# Editing a minibinder against an Anaerococcus thioesterase domain-containing protein

The target was a thioesterase domain-containing protein from Anaerococcus.

Target sequence: MSFNDQFDIEIREIDENNLILRCKMEENFLNEINAVHGGVLMTMADNASGFIASAKKYTAPTLSMTTNFLRPLMATEYIYAKAKVIKRGSRIITVDCEVYGDDEKICAVTRAEFAILGKKINPSASAELAYTKGKYRKF

Starting binder sequence: GLRVEITRLSDDDDADDVEYDVVVETDDQREAWAVIARGRKPGRVRVRSIQVVKYPDRYRIRLLVRIPRGADPADELAAFLRDVRSFRLSSL

Structure prediction before any mutation:
Amino acid sequence: MSFNDQFDIEIREIDENNLILRCKMEENFLNEINAVHGGVLMTMADNASGFIASAKKYTAPTLSMTTNFLRPLMATEYIYAKAKVIKRGSRIITVDCEVYGDDEKICAVTRAEFAILGKKINPSASAELAYTKGKYRKF
Amino acid sequence: GLRVEITRLSDDDDADDVEYDVVVETDDQREAWAVIARGRKPGRVRVRSIQVVKYPDRYRIRLLVRIPRGADPADELAAFLRDVRSFRLSSL
């Protein structure tokens, strides 16, 4: 089981440059001060930003992601990451993301850059169907 | 392993605390998460802000901290980092 498989992530696609991921909070996400681990917030931001950067077509690894933690995220039903594409260059995609809980108060912000490696994902027909059906469930 | 650099930021000789810029680098995600978690916990080293840059193969964590005047910042930061407890990945 990969690290990302531990997150039960749902998606809401707003338009080609905006989406929201959410994940149901689990008790093992909490640190010793009963706040969601900063690493969980970063993972949600990276997943949301990477998904929108890839545009369902490209392999777009993270070049860098800068995170500022603004306030602790206390217990919540869902953790949300709202990603917004700032620019789609020919080789670099720049994405902002805001991470928050049910009260919508922003707990972390990120700016990330992703590389387009210059090739498209060309899965087999069965792999393409799996990708099309279900990177994330909708909410 | 952690690499740590410390830079004093404040010039106010009368303040009770001295402000420092602390940069921590590691290639280990568990160490990075543990540093972030320790930085979000109260203590003698009072963390004012945390900025993390994730690169493909390493993390750079910048902490703006206040340490009591008269304390040795190297000693305080060594204690701050001594028991860096990683979030256990098997628990996710």
């Amino acid at each position: 089981m990969s690290f990302n498989d531990q997150f039960d992530i749902e998606i809401r696609e707003i338009d080609e440059n905006n989406l929201i991921l959410r994940c149901k909070m689990e008790e093992n996400f909490l640190n010793e001060i009963n706040a969601v681990h900063g690493g969980v917030l970063m993972t949600m931001a990276d997943n949301a930003s990477g998904f929108i950067a890839s545009a369902k077509k490209y392999t777009a690894p993270t070049l860098s992601m800068t995170t500022n933690f603004l306030r602790p995220l206390m217990a919540t039903e869902y953790i949300y990451a709202k990603a917004k594409v700032i620019k789609r260059g020919s080789r670099i995609i720049t994405v902002d993301c805001e991470v928050y809980g049910d009260d919508e108060k922003i707990c972390a912000v990120t700016r990330a850059e992703f590389a387009i490696l210059g090739k498209k994902i060309n899965p087999s027909a069965s792999a393409e169907l799996a990708y099309t059906k279900g990177k994330y469930r909708k909410f | 392993g952690l690499r740590v650099e410390i830079t004093r930021l404040s010039d106010d000789d009368d303040a009770d605390d001295v402000e420092y810029d602390v940069v921590v680098e590691t290639d280990d995600q568990r160490e990075a998460w543990a540093v972030i978690a320790r930085g979000r916990k109260p203590g003698r080293v009072r963390v004012r802000s945390i900025q993390v840059v994730k690169y493909p193969d390493r993390y750079r964590i910048r902490l703006l901290v206040r340490i009591p005047r008269g304390a040795d910042p190297a000693d305080e930061l060594a204690a701050f980092l001594r028991d860096v407890r990683s979030f256990r990945l098997s628990s996710l």

All structures and binding outcomes reported here were computed, and none was measured.

## Round 1

Tryptophan in place of Lys54, with phenylalanine in place of Tyr55, left the binder's predicted hold much looser than that of the starting design, which served as the reference. Both positions lay on the binder's third strand. Lys54 had formed a salt bridge with target Asp46, whereas tryptophan only packed against Asp46 and Thr62. Phe55 kept the tyrosine's contact with target Ser64, so the lost charge pair was the likelier cause.

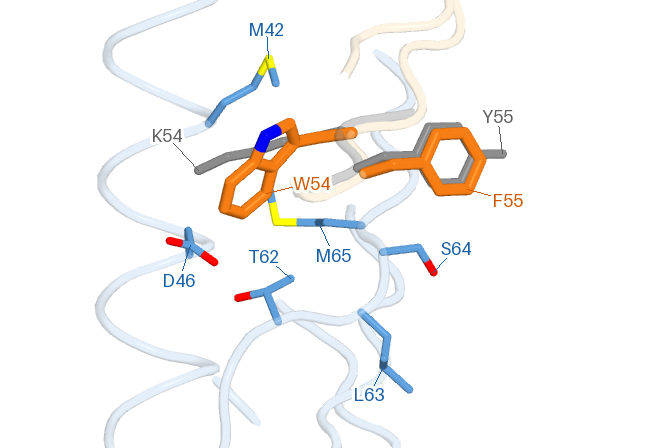
Tryptophan in place of Lys54 and phenylalanine in place of Tyr55 near target Asp46, Thr62 and Ser64, with old side chains gray, new ones orange and target residues blue. Only one of the repeated predictions is pictured each time, with dashes for its possible hydrogen bonds; the text counts only contacts that most of the models share.

## Round 2

The mutant with arginine in place of Trp33 showed greatly diminished predicted binding. From the binder's first helix, tryptophan had rested against target Phe3 and Gly39. The variant could not be placed reliably on the target, so its contacts were unknown. A flexible, charged side chain was probably a poor match for this nonpolar patch.

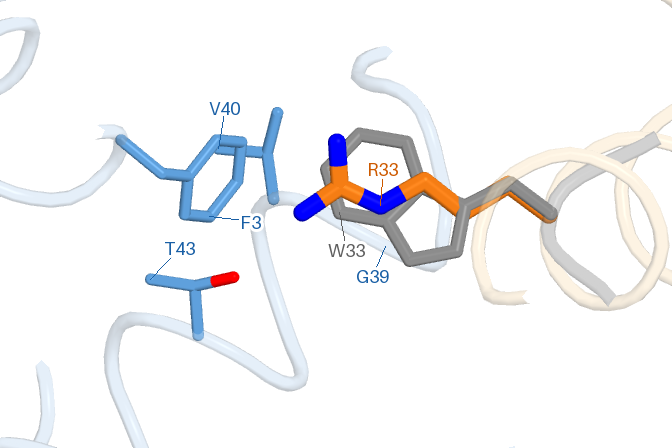
Arginine in place of Trp33, with the variant overlaid on the earlier pose near target Phe3 and Gly39.

## Round 3

With methionine in place of Lys41 and lysine in place of Leu89, both in binder loops, contact with the target was expected to persist about unchanged. Position 41 traded a salt bridge with target Glu32 for packing against Ile33, and position 89 lost target Phe3 without finding a stable partner. Binder Arg40 gained target Phe69, while binder Phe87 left target His37. Gains and losses may have cancelled, and neither edit was kept.

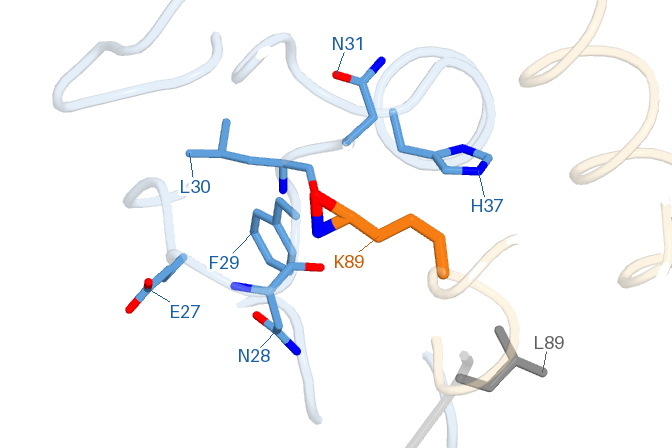
Lysine in place of Leu89, with the old binder overlaid on the new pose near target Asn28, Phe29 and His37.

## Round 4

Relative to the reference, glutamine in place of Arg40 and isoleucine in place of Leu92 seemed to favor complex formation in the model. Arg40, on the first helix, had only grazed the target, but the shorter, neutral glutamine hydrogen-bonded to the backbone of target Gly38. Binder Ile36 also gained packing against that glycine.

At the binder's C-terminus, Leu92 had touched target Phe29 and made a backbone hydrogen bond to Gln6; isoleucine instead packed against Phe3 and His37. Either edit could have supplied the gain, and both were carried into the new reference.

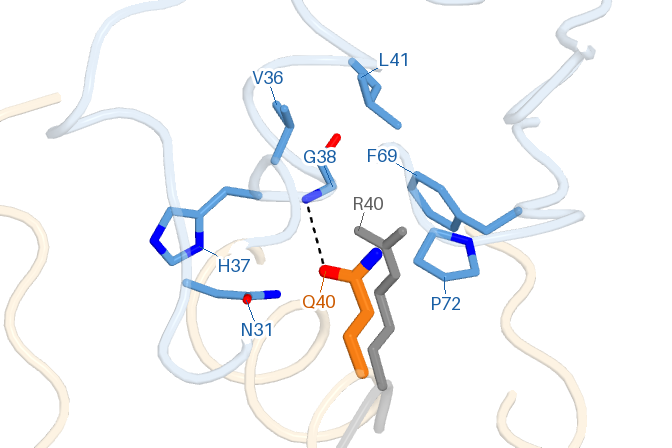
Glutamine in place of Arg40 beside target Val36, His37, Gly38 and Phe69.

## Round 5

Arginine in place of Gln40, together with lysine in place of Gln51, was predicted to disfavor complex formation strongly. The restored arginine hydrogen-bonded to the backbone of target Val36 rather than Gly38, and binder Ile36 lost its packing on Gly38. On the third strand, Lys51 touched target Thr66 as glutamine had. The result was consistent with a preference for glutamine at position 40, although the added charge at 51 may also have been costly.

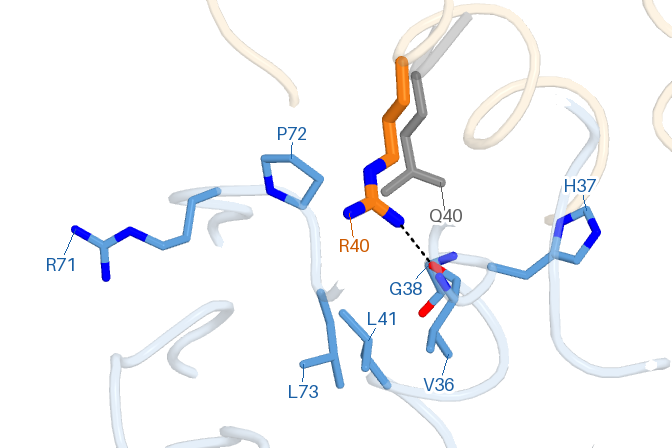
Arginine in place of Gln40 near target Val36, His37 and Gly38.

## Round 6

Aspartate in place of Gln51 and phenylalanine in place of Leu89 left the modelled hold looser than the reference's. Aspartate exchanged packing on target Thr66 for a hydrogen bond to Asn68. Phenylalanine packed against target Phe3 and His37, where leucine had only brushed His37, while binder Trp33 lost a contact with target Val40. The new interactions apparently did not repay the losses, but the cost could not be assigned to either edit.

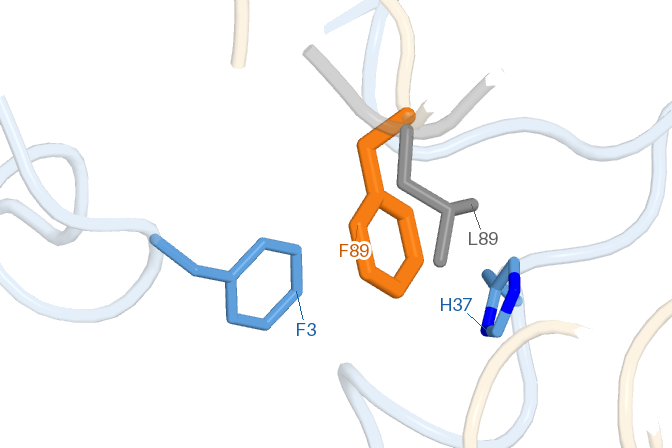
Phenylalanine in place of Leu89 beside target Phe3 and His37.

## Round 7

In the mutant with glutamine in place of Ile36 and methionine in place of Ile50, predicted binding was roughly preserved. Gln36, on the first helix, still packed against target Phe69 and hydrogen-bonded to the Gly38 backbone, while binder Gln40 lost its own bond there. Met50 kept a backbone hydrogen bond with Phe69 but no longer packed against it; binder Val52 gained that contact. Interactions appeared to have been redistributed among neighbors, and the reference was retained.

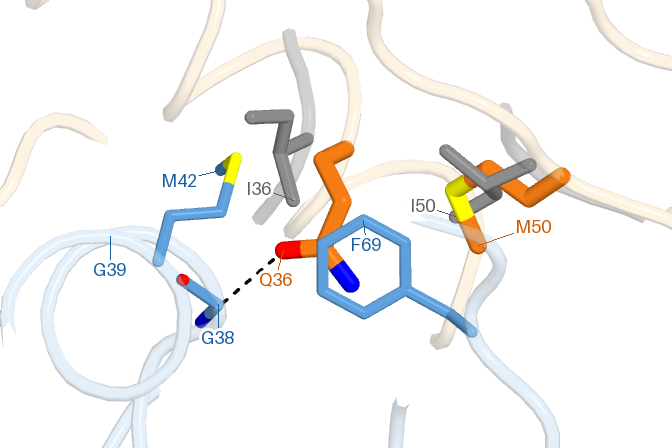
Glutamine in place of Ile36 and methionine in place of Ile50 near target Gly38 and Phe69.

## Round 8

When phenylalanine was put in place of Trp33, contact with the target was expected to strengthen. The smaller ring kept target Phe3 and Gly39 and packed against Met42 instead of Val40. Binder Leu89 also settled against target His37. Phenylalanine probably fitted the nonpolar patch better than the bulkier indole while still offering a flat aromatic face. This variant became the reference.

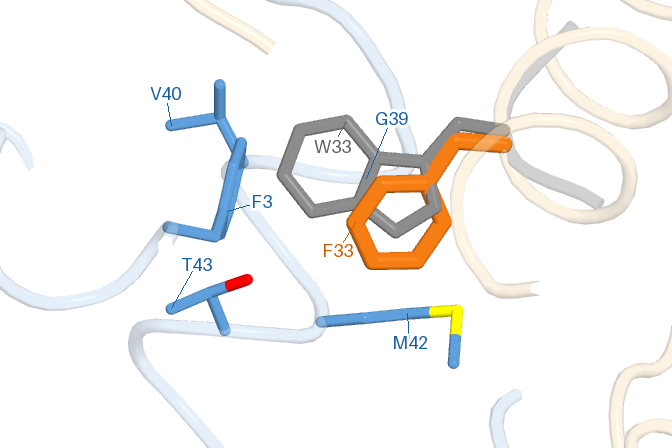
Phenylalanine in place of Trp33 among target Phe3, Gly39, Val40 and Met42.

## Round 9

Compared with the reference, leucine in place of Lys54 appeared to disfavor formation of the modelled complex. Leucine kept the backbone hydrogen bond with target Met65 and added packing against that residue, but it could not form the salt bridge with Asp46. The extra nonpolar contact apparently did not compensate for leaving the carboxylate without its partner.

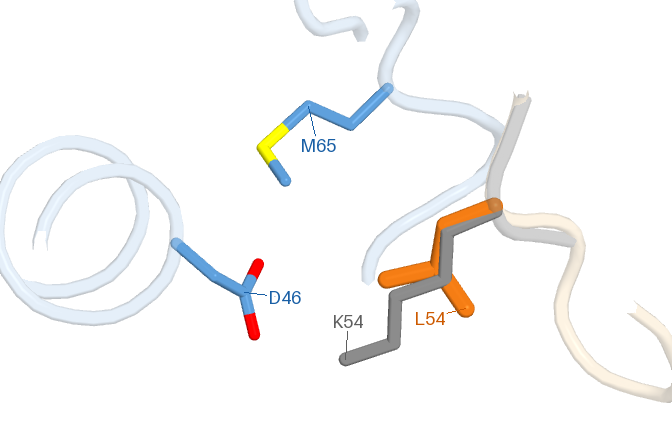
Leucine in place of Lys54 beside target Asp46 and Met65.

## Round 10

Glycine in place of Gln51 and isoleucine in place of Tyr55 likely disfavored complex formation, by a large predicted margin. Glycine lost the packing on target Thr66 and made only glancing contact with Thr67 and Asn68, while Ile55 still touched Ser64. Glycine's flexibility may also have destabilized the binder strand that paired with the target, although the loss of the aromatic ring at 55 could have contributed.

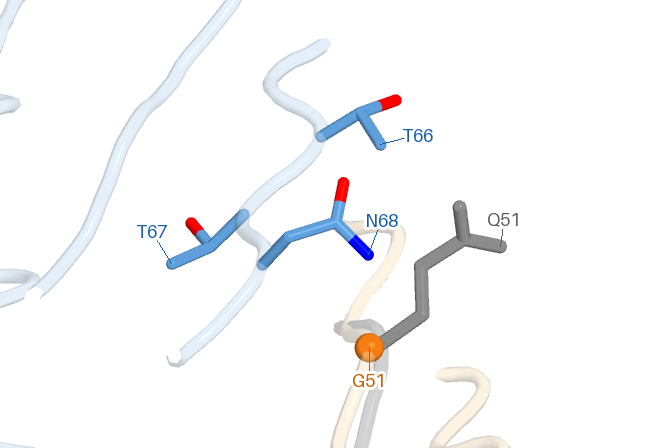
Glycine in place of Gln51 opposite target Thr66, Thr67 and Asn68.

## Round 11

Histidine in place of Lys54 left the computed hold on the target looser than in the reference. Like leucine, it packed against target Met65 and kept the backbone hydrogen bond, but formed no salt bridge with Asp46. Histidine is shorter than lysine and mostly uncharged at neutral pH, which probably explained why its polarity was not enough.

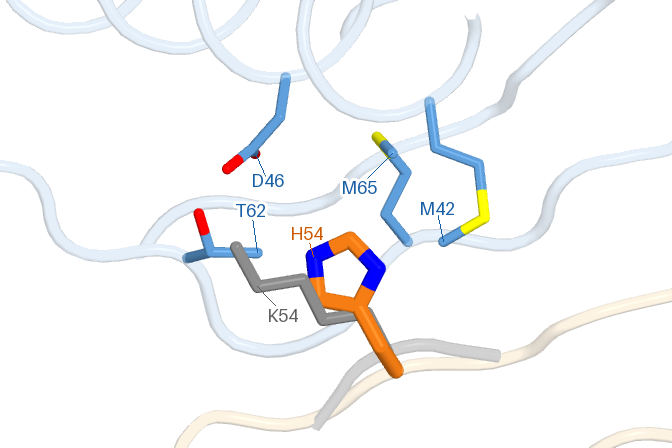
Histidine in place of Lys54 near target Asp46, Thr62 and Met65.

## Round 12

The mutant with leucine in place of Gln40 had sharply diminished predicted binding. Lacking an amide, leucine could not hydrogen-bond to the backbone of target Gly38, and it only skimmed target Ile33 and Phe69. Binder Ile36 again lost its packing on Gly38, while binder Phe87 gained target Glu32. This single edit suggested that glutamine's polar tip helped to seat the helix against the target.

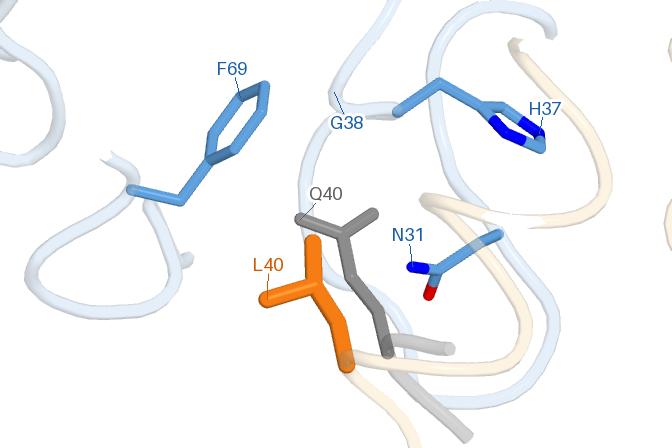
Leucine in place of Gln40 near target His37, Gly38 and Phe69.

## Round 13

With valine in place of Lys54, contact with the target was expected to weaken greatly. The position kept only its backbone hydrogen bond with target Met65, though binder Ile36 gained a contact with target Met42. Valine provided neither lysine's salt bridge to Asp46 nor the Met65 packing of leucine and histidine, which may have accounted for its larger penalty.

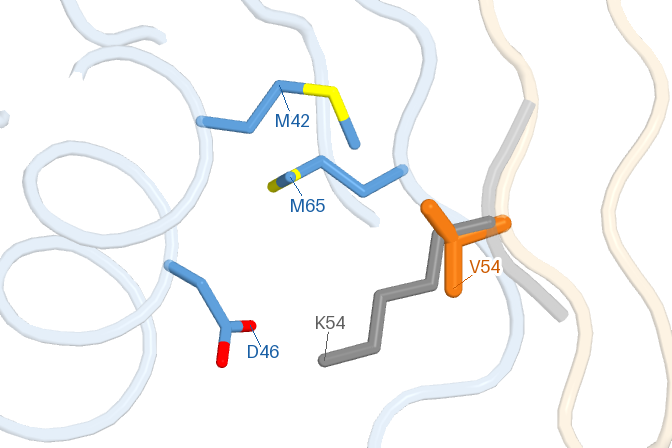
Valine in place of Lys54 near target Met42, Asp46 and Met65.

## Round 14

Relative to the reference, leucine in place of Val52 seemed to strongly disfavor complex formation in the model. Both residues packed against target Met42 and made a backbone hydrogen bond with Thr67, so the contacts did not explain the result. Valine's compact, beta-branched side chain may have suited both the strand conformation and the available space better.

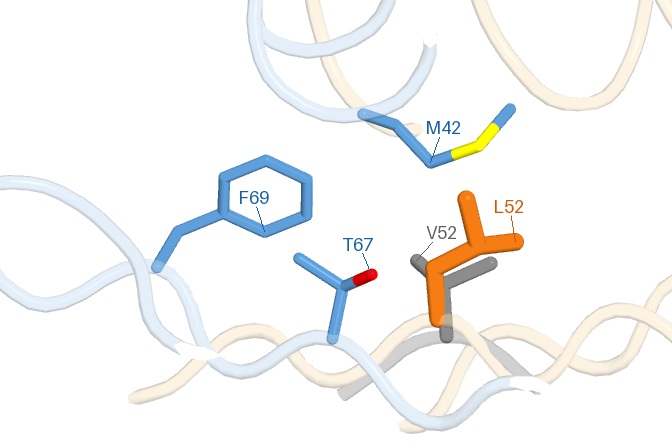
Leucine in place of Val52 beside target Met42, Thr67 and Phe69.

## Round 15

Isoleucine in place of Phe33, combined with tyrosine in place of Leu89, was predicted to disfavor complex formation. Ile33 kept target Phe3 and Gly39 but no longer reached Met42, which binder Ile36 contacted instead. Tyr89 packed against target His37 as leucine had. Loss of the ring at position 33 was a plausible cause, but a penalty from the larger residue at 89 could not be excluded.

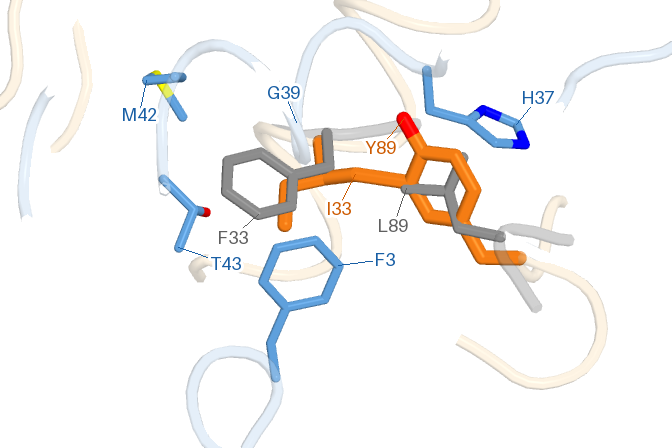
Isoleucine in place of Phe33 and tyrosine in place of Leu89 near target Phe3, His37, Gly39 and Met42.

## Round 16

Tyrosine in place of Ile50 left the predicted hold far looser than the reference's. Both side chains packed against target Phe69 from the third strand. The variant even gained contacts, with binder Ala37 touching target His37 and binder Gln40 bonding to the backbone of target Val36. These changes gave no clear reason for the decline, though the larger ring may have shifted the neighboring helix.

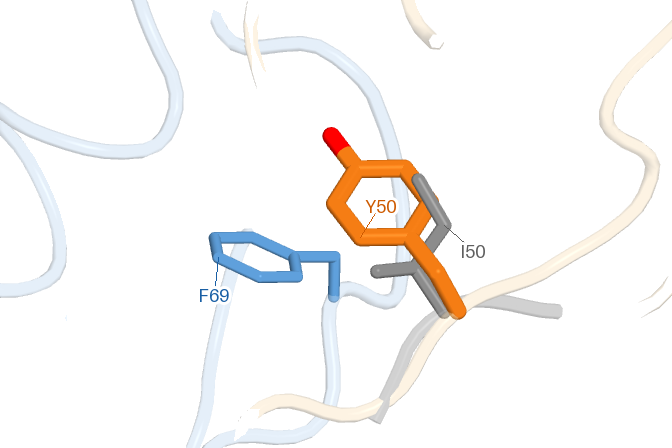
Tyrosine in place of Ile50 beside target Phe69.

## Round 17

Predicted binding was diminished in the mutant with leucine in place of Gln29. This first-helix glutamine had lightly touched target Phe3, and leucine made no lasting contact. Binder Phe33 and Ala37 both gained interactions with target His37, so the contacts left the decline unexplained. A hydrophobic residue with nothing to pack against may simply have been unfavorable at the interface edge.

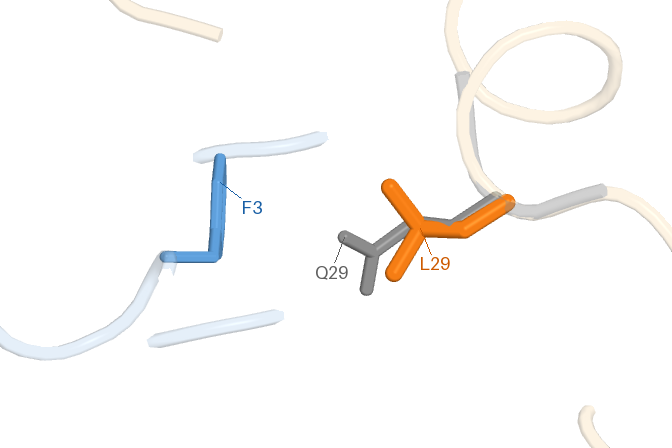
Leucine in place of Gln29 near target Phe3.

## Round 18

When aspartate in place of Ala37 and threonine in place of Val53 were applied, contact with the target was expected to stay much the same. Ala37 had scarcely touched target His37; aspartate hydrogen-bonded to it and to Asn31, but lay near the like-charged Glu32. Thr53 replaced packing on target Thr66 with a hydrogen bond. Charge repulsion and the cost of shedding water may have offset the new bonds, and neither edit was kept.

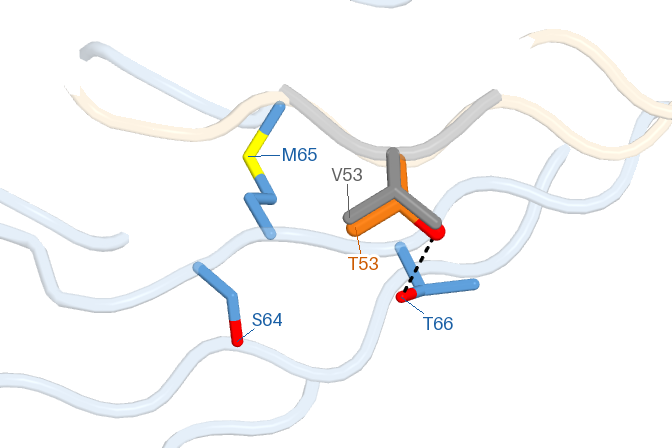
Threonine in place of Val53 opposite target Ser64, Met65 and Thr66.

## Final design and preferences of the target

The best design was the round 8 variant, with phenylalanine in place of Trp33, glutamine in place of Arg40 and isoleucine in place of Leu92. It was predicted to bind far better than the starting design, and its interface was modelled with confidence.

Final binder sequence: GLRVEITRLSDDDDADDVEYDVVVETDDQREAFAVIARGQKPGRVRVRSIQVVKYPDRYRIRLLVRIPRGADPADELAAFLRDVRSFRLSSI

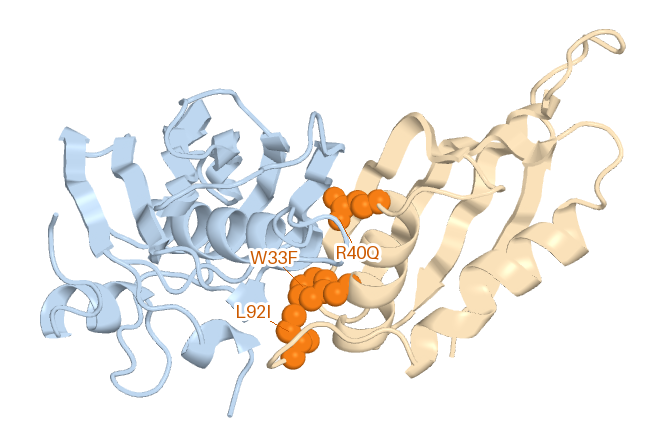
The final complex, with the target pale blue, the binder pale orange and the side chains that differ from the start as orange spheres.

The predictions favored a binder strand paired with the target's strand through backbone hydrogen bonds at Met65 and Thr67. Along it, they favored a long, positive side chain at binder position 54 for target Asp46, a compact valine at 52 against Met42, and isoleucine over tyrosine at 50 against Phe69. Binder Gln51 and Val53 covered target Thr66, and Tyr55 covered Ser64, though none of these was edited alone.

On the helix, the predictions favored phenylalanine at position 33 for target Phe3, Gly39 and Met42, and a neutral hydrogen-bonding side chain at 40 for the Gly38 backbone, with binder Ile36 packed alongside. Loop residues Phe87, Leu89 and Ile92 added nonpolar contact with target His37 and Phe3, while the salt bridge from binder Lys41 to target Glu32 appeared replaceable.

The changes to avoid, according to the predictions, were removing the charge at 54, enlarging the side chains at 50 or 52, placing arginine at 33, and placing leucine at 29 or 40.